Researcher: The target is a DinB-like domain-containing protein from Thermosporothrix.

Target sequence: MDSRNILYPTIKRNTGVILQQTDTLKNEDSFLQPPVRGNCMNWILGHILCFRERMLFILGNTQLALPETTRTLYTRDSEPITRYDPQLPTLEQLLSELKRAQALLKESLQAATPELLTQEVNGDTVLSLLHQMVWHETYHVGQLELLRQLAGTNDKVI

Starting minibinder: GKKEYETRVVKAVVRNPDGTSSEAEIIVLVNLDDGEVEVVMVVPGVKPKPGATVDFEVDGRKFRAEILSVEPIDPSDDSYVFLDVKVTPLDN

This is the structural model for those sequences.
């Protein structure tokens, strides 16, 4: 049983759900605000993308190469995103980058050695940290269904 | 060219602006072509803050990373944090 065989299928499934929940949406739909405390879809997707880059960094891969401005737009403490801004990636750009990040993660997880993945960091393993990050991504993917409904789609895509 | 990186876990000392310090383990990337080092993630003990420094060694070379921002790896647990840093070599 190879732990890599668990991480990548989840990442792939998450990308699939992202694509389903964003299907037919326009860029402006990704800025719709929930009527309660929460982040818009643009932030959620950007946040997932930035964390995919961090997983790649842990795996020794720097090829995603997100702009520094992108990395600052999507942090926990970043300014709220409430409308389109030319500095923000568009929905189309975010989806394109998320697919590219998935492909890089596939390559990096296939290339990762048991020595790297079992290496201890403060009593945990690199693999357990990657698993925690995939859990974090899945948490955010789960938010997309409700955000999709703000666009008035009133549909069930999964 | 294609750059190759190696991920390393190294021991480090975190020093916060308030004068507190602790030992930690950090994940770094080492560029195999030119030896440049980037910090990826830091690890617990004392929670690092912006303005803190992280001193560490890779292959006998000493470095200092100045912490610019900190983000936990998930919203429920700040035991592990990603850092945005500026890394400066301490020896030549």
């Amino acid at each position: 049983m190879d732990s890599r065989n668990i991480l990548y299928p989840t990442i792939k499934r998450n990308t699939g759900v992202i694509l389903q929940q964003t299907d037919t949406l326009k860029n402006e739909d990704s800025f719709l605000q929930p009527p309660v405390r929460g982040n818009c879809m643009n932030w959620i997707l950007g946040h997932i993308l930035c964390f995919r880059e961090r997983m790649l960094f842990i795996l020794g891969n720097t090829q995603l190469a997100l702009p520094e401005t992108t990395r600052t737009l999507y942090t926990r403490d970043s300014e709220p995103i409430t409308r389109y801004d030319p500095q923000l990636p568009t929905l189309e750009q975010l989806l394109s980058e998320l697919k590219r990040a998935q492909a890089l993660l596939k390559e990096s997880l296939q290339a990762a050695t048991p020595e790297l993945l079992t290496q201890e960091v403060n009593g945990d393993t690199v693999l357990s940290l990657l698993h925690q990050m995939v859990w974090h991504e899945t948490y955010h993917v789960g938010q997309l269904e409700l955000l999709r409904q703000l666009a008035g789609t009133n549909d069930k895509v999964i | 060219g294609k750059k190759e990186y190696e991920t390393r876990v190294v021991k480090a000392v975190v020093r916060n602006p308030d004068g507190t310090s602790s030992e930690a383990e950090i994940i770094v990337l080492v560029n195999l072509d030119d030896g440049e080092v980037e910090v990826v993630m830091v690890v617990p003990g004392v929670k690092p803050k912006p303005g803190a420094t992280v001193d560490f060694e890779v292959d006998g070379r000493k470095f200092r990373a100045e912490i610019l921002s900190v983000e936990p790896i998930d919203p429920s647990d700040d035991s592990y944090v990603f850092l945005d840093v500026k890394v400066t070599p301490l020896d030549n």

Modeller: Every structure and binding effect we discuss is inferred by computation, not observed.

Researcher: The first step makes four replacements in the binder: Glu25→Leu, Leu29→Gln, Pro44→Ile and Asp84→Glu. Glu25 and Pro44 rest against the target's Asn122, with Glu25 also hydrogen bonding to its backbone. Leu29 lies on the target's Phe57, and Asp84 has no stable partner.

Modeller: Predicted affinity is far lower, so the starting design remains the incumbent. The variant has no reliable placement on the target, which leaves its contacts unknown, and no single replacement can be blamed.

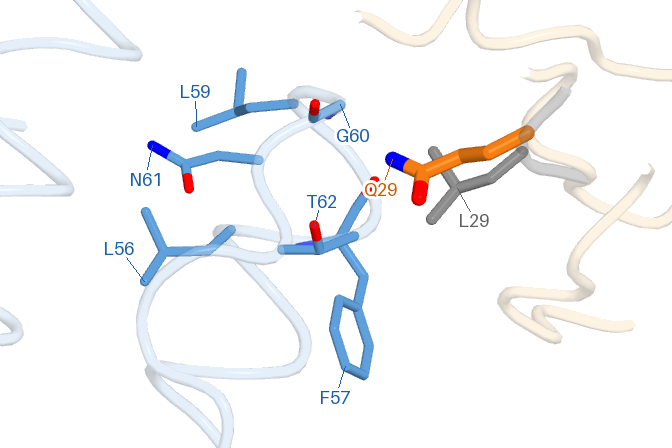
Leu29→Gln near the target's Phe57, Gly60 and Thr62, with the variant laid onto the earlier design's pose, the old side chain gray, the new one orange and target residues blue. Throughout, dashed lines are the polar contacts of just the one model drawn; the text goes by what most predictions agree on, which may be fewer bonds.

Researcher: What about Leu29→Asn alone, at the second-strand position that meets the target's Phe57?

Modeller: It is predicted to weaken binding, and Leu29 stays. Asparagine hydrogen bonds to the backbone of Phe57 but no longer packs against that residue. A small polar amide is probably a poor substitute for leucine beside an aromatic ring.

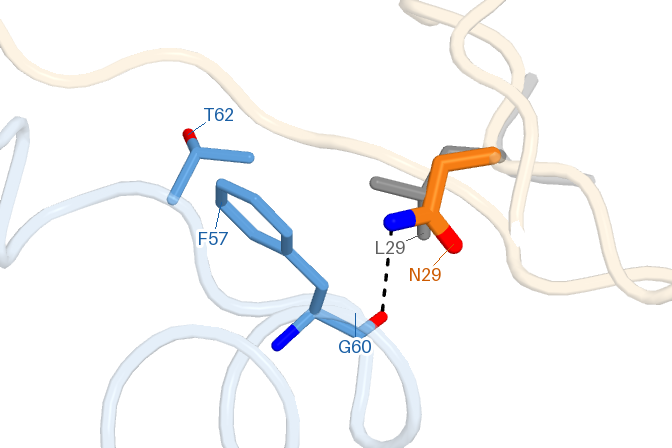
Leu29→Asn with the target's Phe57, Gly60 and Thr62.

Researcher: Next is Tyr80→Lys, on the binder's sixth strand. The tyrosine lies against the target's Asp124 and Leu129, and hydrogen bonds to Asp124 and the Val121 backbone.

Modeller: This outperforms in silico and becomes the incumbent. Lys80 gives up those hydrogen bonds but still leans on Asp124, now forming a salt bridge with it. Opposite charges likely suit this acidic spot on the target's loop. Nearby, the binder's Val43 gains contact with Val121 and a backbone hydrogen bond to Asn122.

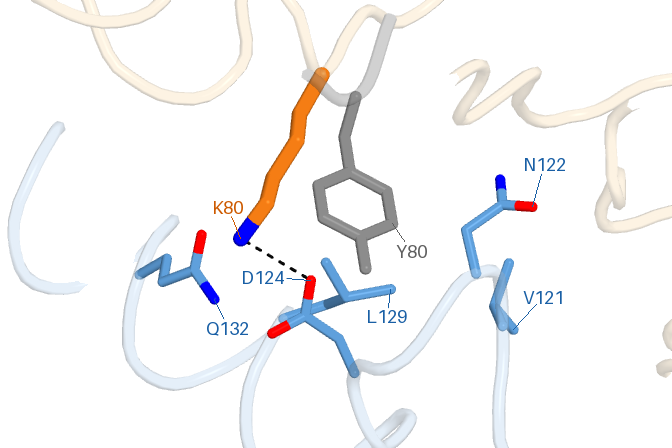
Tyr80→Lys with the target's Val121, Asn122, Asp124, Leu129 and Gln132.

Researcher: Now take Tyr5→Glu, Glu38→Gln, Val40→Ile and Ser79→Lys together. Tyr5 touches the target's Thr62, and Val40 its Phe57 and Ile58. Glu38 and Ser79 make no lasting contact.

Modeller: The set is predicted to strengthen binding, and all four carry forward. Glu5 still meets Thr62, Ile40 sits on Phe57, Gln38 just brushes Phe57, and Lys79 has no regular partner. The binder's Glu71 also recovers a salt bridge to the target's Arg54 that the previous step lost. The larger isoleucine may suit the hydrophobic surface, but its share cannot be separated from the others.

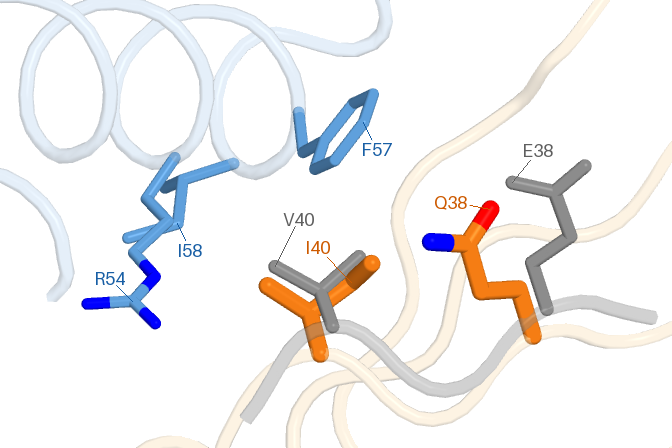
Val40→Ile and Glu38→Gln with the target's Arg54, Phe57 and Ile58.

Researcher: How do Glu25→Gln and Val43→Gly fare? Both original residues lie against the target's Val121 and Asn122 and hydrogen bond to Asn122.

Modeller: The pair underperforms in silico and is dropped. Gln25 keeps the Val121 contact, and both new residues still hydrogen bond to Asn122. However, neither packs against Asn122, and glycine has no side chain to offer Val121. Looser packing or the lost charge could matter, but this step cannot tell them apart.

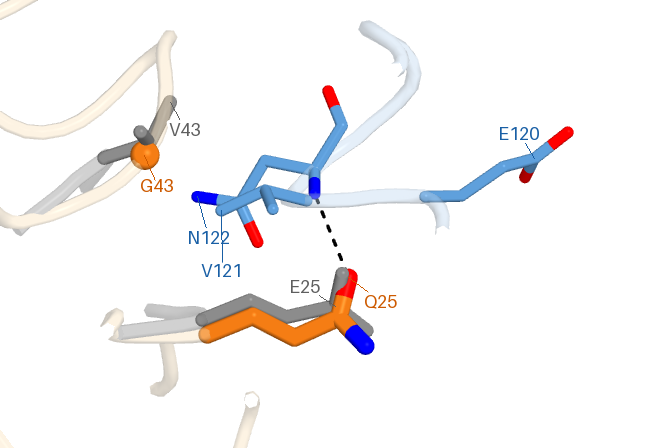
Glu25→Gln and Val43→Gly with the target's Glu120, Val121 and Asn122.

Researcher: Consider Val9→Ser, Glu25→Asp, Leu29→Phe and Gly45→Ala. Val9 rests on the target's Gln119 and Val121, while Glu25 holds its Val121 and Asn122. Leu29 now sits against the target's Gly60, and Gly45 grazes its Asn122.

Modeller: Together they are predicted to be very harmful, so the incumbent stands. Ser9 only skims the target's loop, and Asp25 keeps the hydrogen bond to Asn122 without the packing. Phe29 reaches Gly60 and Thr62, while Ala45 remains marginal. The binder's Thr7 loses hydrogen bonds to the target's backbone at Ile58 and Gly60, which suggests that the first strand is seated less well.

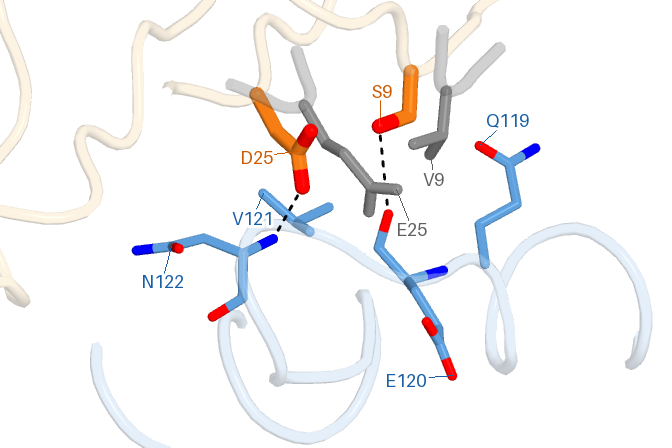
Glu25→Asp and Val9→Ser with the target's Gln119, Glu120, Val121 and Asn122.

Researcher: What happens with Glu71→Ser? This fifth-strand glutamate lies on the target's Phe51 and Thr75, forms a salt bridge with Arg54 and hydrogen bonds to the Arg76 backbone.

Modeller: Predicted affinity falls sharply, and Glu71 is kept. Serine hardly reaches Phe51, Arg54 or Thr75, and both polar links disappear. The binder's Asp84 pairs with Arg54 instead, evidently without making up the loss. Glutamate probably fits because its carbon chain provides packing while carrying a negative charge out to the arginine.

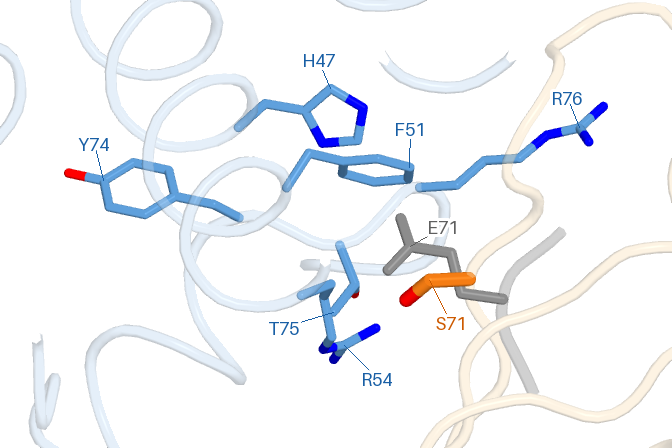
Glu71→Ser with target residues including Phe51, Arg54, Thr75 and Arg76.

Researcher: Suppose Glu71→Ile comes with Glu5→Arg. Glu71 has those same partners, and Glu5 touches the target's Thr62.

Modeller: That is predicted to weaken binding, and neither is adopted. Arg5 adds a hydrogen bond to Thr62. Ile71 preserves the packing on Phe51 and Thr75 but cannot make the salt bridge or the hydrogen bond to Arg76. The loss is smaller than with serine, consistent with both bulk and charge counting here, though Arg5 clouds the comparison.

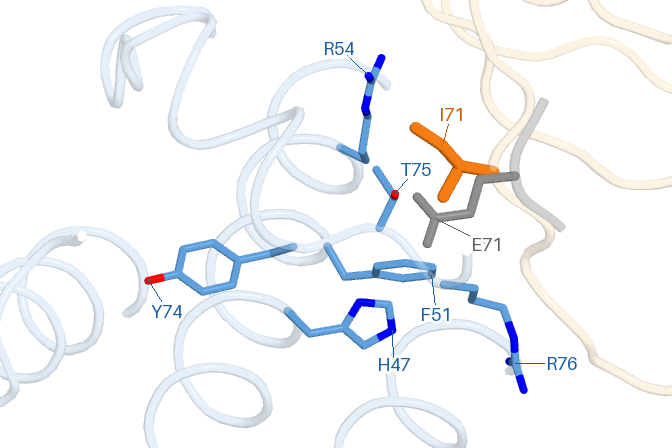
Glu71→Ile with target residues including Phe51, Arg54, Thr75 and Arg76.

Researcher: Another step combines Leu29→Lys, Ile40→Asn, Pro44→Asn and Gly45→Lys. Leu29 meets the target's Gly60 and Ile40 its Phe57, while Pro44 and Gly45 lightly touch its Asn122.

Modeller: The variant underperforms badly in silico and is set aside. Lys29 lies along Phe57, Gly60 and Thr62 and hydrogen bonds to the Gly60 backbone. Asn40 still meets Phe57, Asn44 stays peripheral, and Lys45 finds no steady partner. The binder's Thr7 again loses hydrogen bonds to the target's backbone. Crowding polar groups around Phe57 is a plausible cause, though nothing here isolates it.

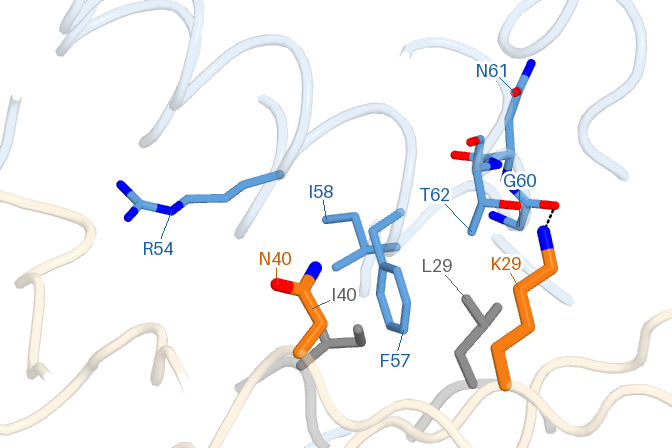
Leu29→Lys and Ile40→Asn with target residues including Phe57, Ile58, Gly60 and Thr62.

Researcher: And Glu25→Leu by itself? The second-strand glutamate lies against the target's Val121 and Asn122 and hydrogen bonds to the Asn122 backbone.

Modeller: It is predicted to weaken binding greatly, so Glu25 stays. Leucine touches both residues but loses the hydrogen bond, and the binder's Ile73 and Asp74 lose links to the target's His136. The bond probably matters, yet the glutamine and aspartate variants kept it and also fell behind, albeit with other replacements. Glutamate may offer the best mix of reach and polarity.

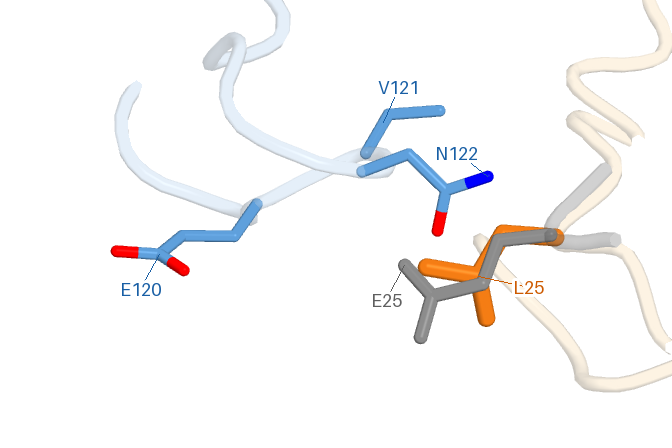
Glu25→Leu with the target's Glu120, Val121 and Asn122.

Researcher: Next come Val43→Gly and Pro44→Ala, on the third strand. Val43 rests on the target's Val121 and Asn122, with a backbone hydrogen bond to Asn122, which Pro44 scarcely contacts.

Modeller: Predicted affinity is higher, making this the incumbent. Gly43 has only faint contact, and the backbone hydrogen bond to Asn122 now comes from Ala44. The binder's Ile27 also gains the target's Ile58. Removing proline frees a backbone NH, and glycine adds flexibility, so the strand may settle better against the loop. Val43→Gly was also in a losing pair, so its value may depend on the accompanying replacement.

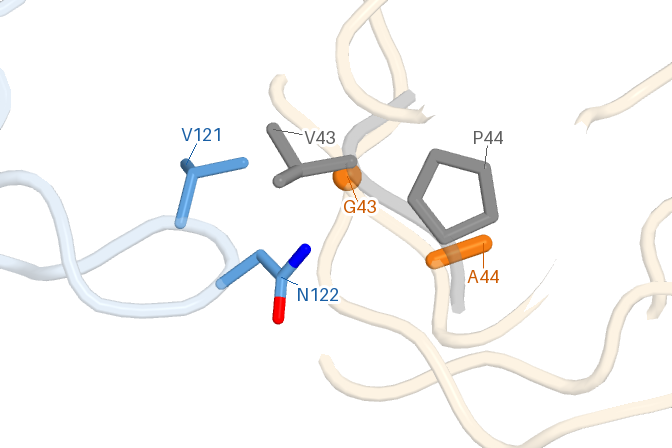
Val43→Gly and Pro44→Ala with the target's Val121 and Asn122.

Researcher: What does Asp74→Asn do? In the incumbent, this loop aspartate only grazes the target's Gln132.

Modeller: It is predicted to be harmless, with no real gain, and Asp74 remains. Asn74 hydrogen bonds to Gln132, but an exposed bond may add little because water competes for it. The negative charge seems dispensable when the side chain keeps its size.

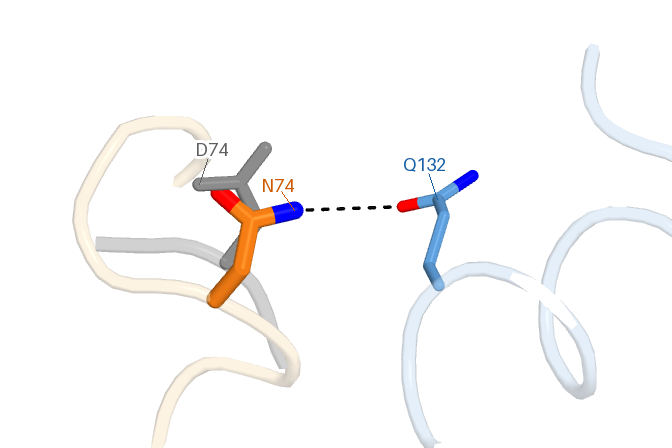
Asp74→Asn with the target's Gln132.

Researcher: Then there is Val9→Asn with Pro72→Tyr. Val9 sits on the target's Gln119 and Val121, and Pro72 brushes its Phe51 and Arg76.

Modeller: Predicted affinity is much lower, and both are discarded. Asn9 makes only glancing contact, and Tyr72 gains nothing from its bulk. The salt bridge between the binder's Glu71 and the target's Arg54 also goes. As with serine, a polar residue at position 9 may fit poorly, but losing the rigid proline beside Glu71 could equally be responsible.

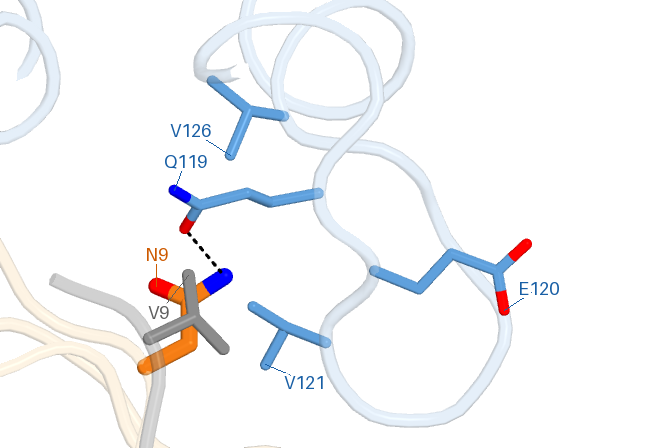
Val9→Asn with the target's Gln119, Glu120, Val121 and Val126.

Researcher: How about Pro75→Arg? This binder loop proline makes slight contact with the target's Arg76.

Modeller: The replacement is predicted to be helpful and joins the incumbent. Arg75 has no consistent target contact, so it offers no direct explanation. The binder's Ile73 trades the target's Leu129 for Gln132 and His136, which hints that the loop sits differently without proline.

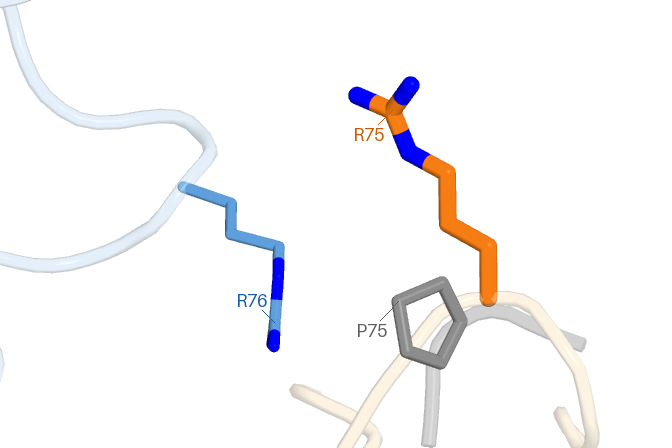
Pro75→Arg with the target's Arg76.

Researcher: And Asp74→Glu in that same loop? The aspartate now lightly touches the target's Arg76 and Trp135.

Modeller: This underperforms in silico, so Asp74 is retained. Glu74 packs against Trp135, and the contacts do not account for the loss. Since asparagine was tolerated, the loop may prefer a shorter side chain here.

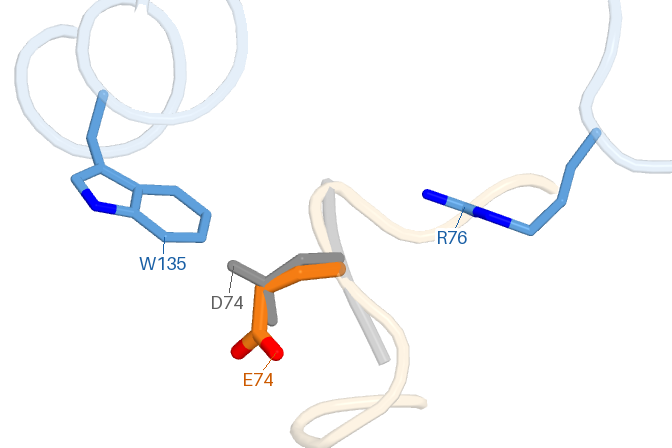
Asp74→Glu with the target's Arg76 and Trp135.

Researcher: Which design comes out best overall?

Modeller: The one carrying Tyr5→Glu, Glu38→Gln, Val40→Ile, Val43→Gly, Pro44→Ala, Pro75→Arg, Ser79→Lys and Tyr80→Lys. It far outperforms the start in silico, with a confidently predicted interface.

Final sequence: GKKEEETRVVKAVVRNPDGTSSEAEIIVLVNLDDGEVQVIMVGAGVKPKPGATVDFEVDGRKFRAEILSVEPIDRSDDKKVFLDVKVTPLDN

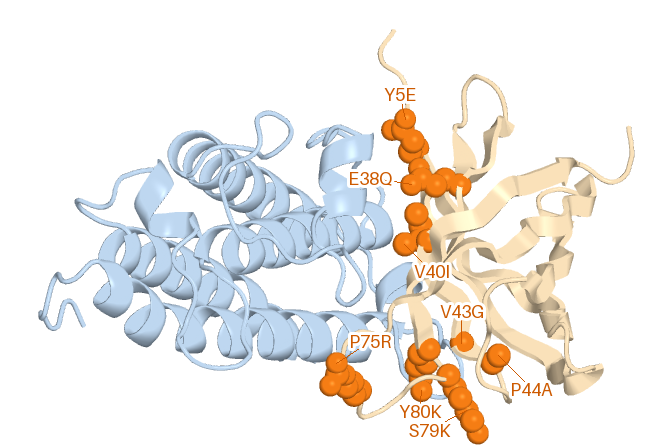
The whole final complex, with the target pale blue, the binder pale orange and side chains that differ from the start as orange spheres.

Researcher: So what does this target want from a binder?

Modeller: The predictions favor hydrophobic cover for the target's Phe51, Phe57, Ile58 and Met133, supplied by the binder's Ile27, Leu29, Ile40, Ile73 and Phe82. Thr7 hydrogen bonds to the target's backbone around Ile58, although it, Ile27, Ile73 and Phe82 are never varied.

Around that patch, they favor specific polar partners: glutamate at binder position 71 for the target's Arg54, glutamate at 25 for its Asn122 backbone, and lysine at 80 for its Asp124. Glycine and alanine together at binder positions 43 and 44 suit the Asn122 loop, and arginine is preferred to proline at 75.

They disfavor shortening Glu71, making position 25 hydrophobic, lengthening Asp74, and putting polar residues at 29 or, less certainly, at 9 and 40. An added hydrogen bond alone is no assurance of higher predicted affinity, especially when it costs hydrophobic packing.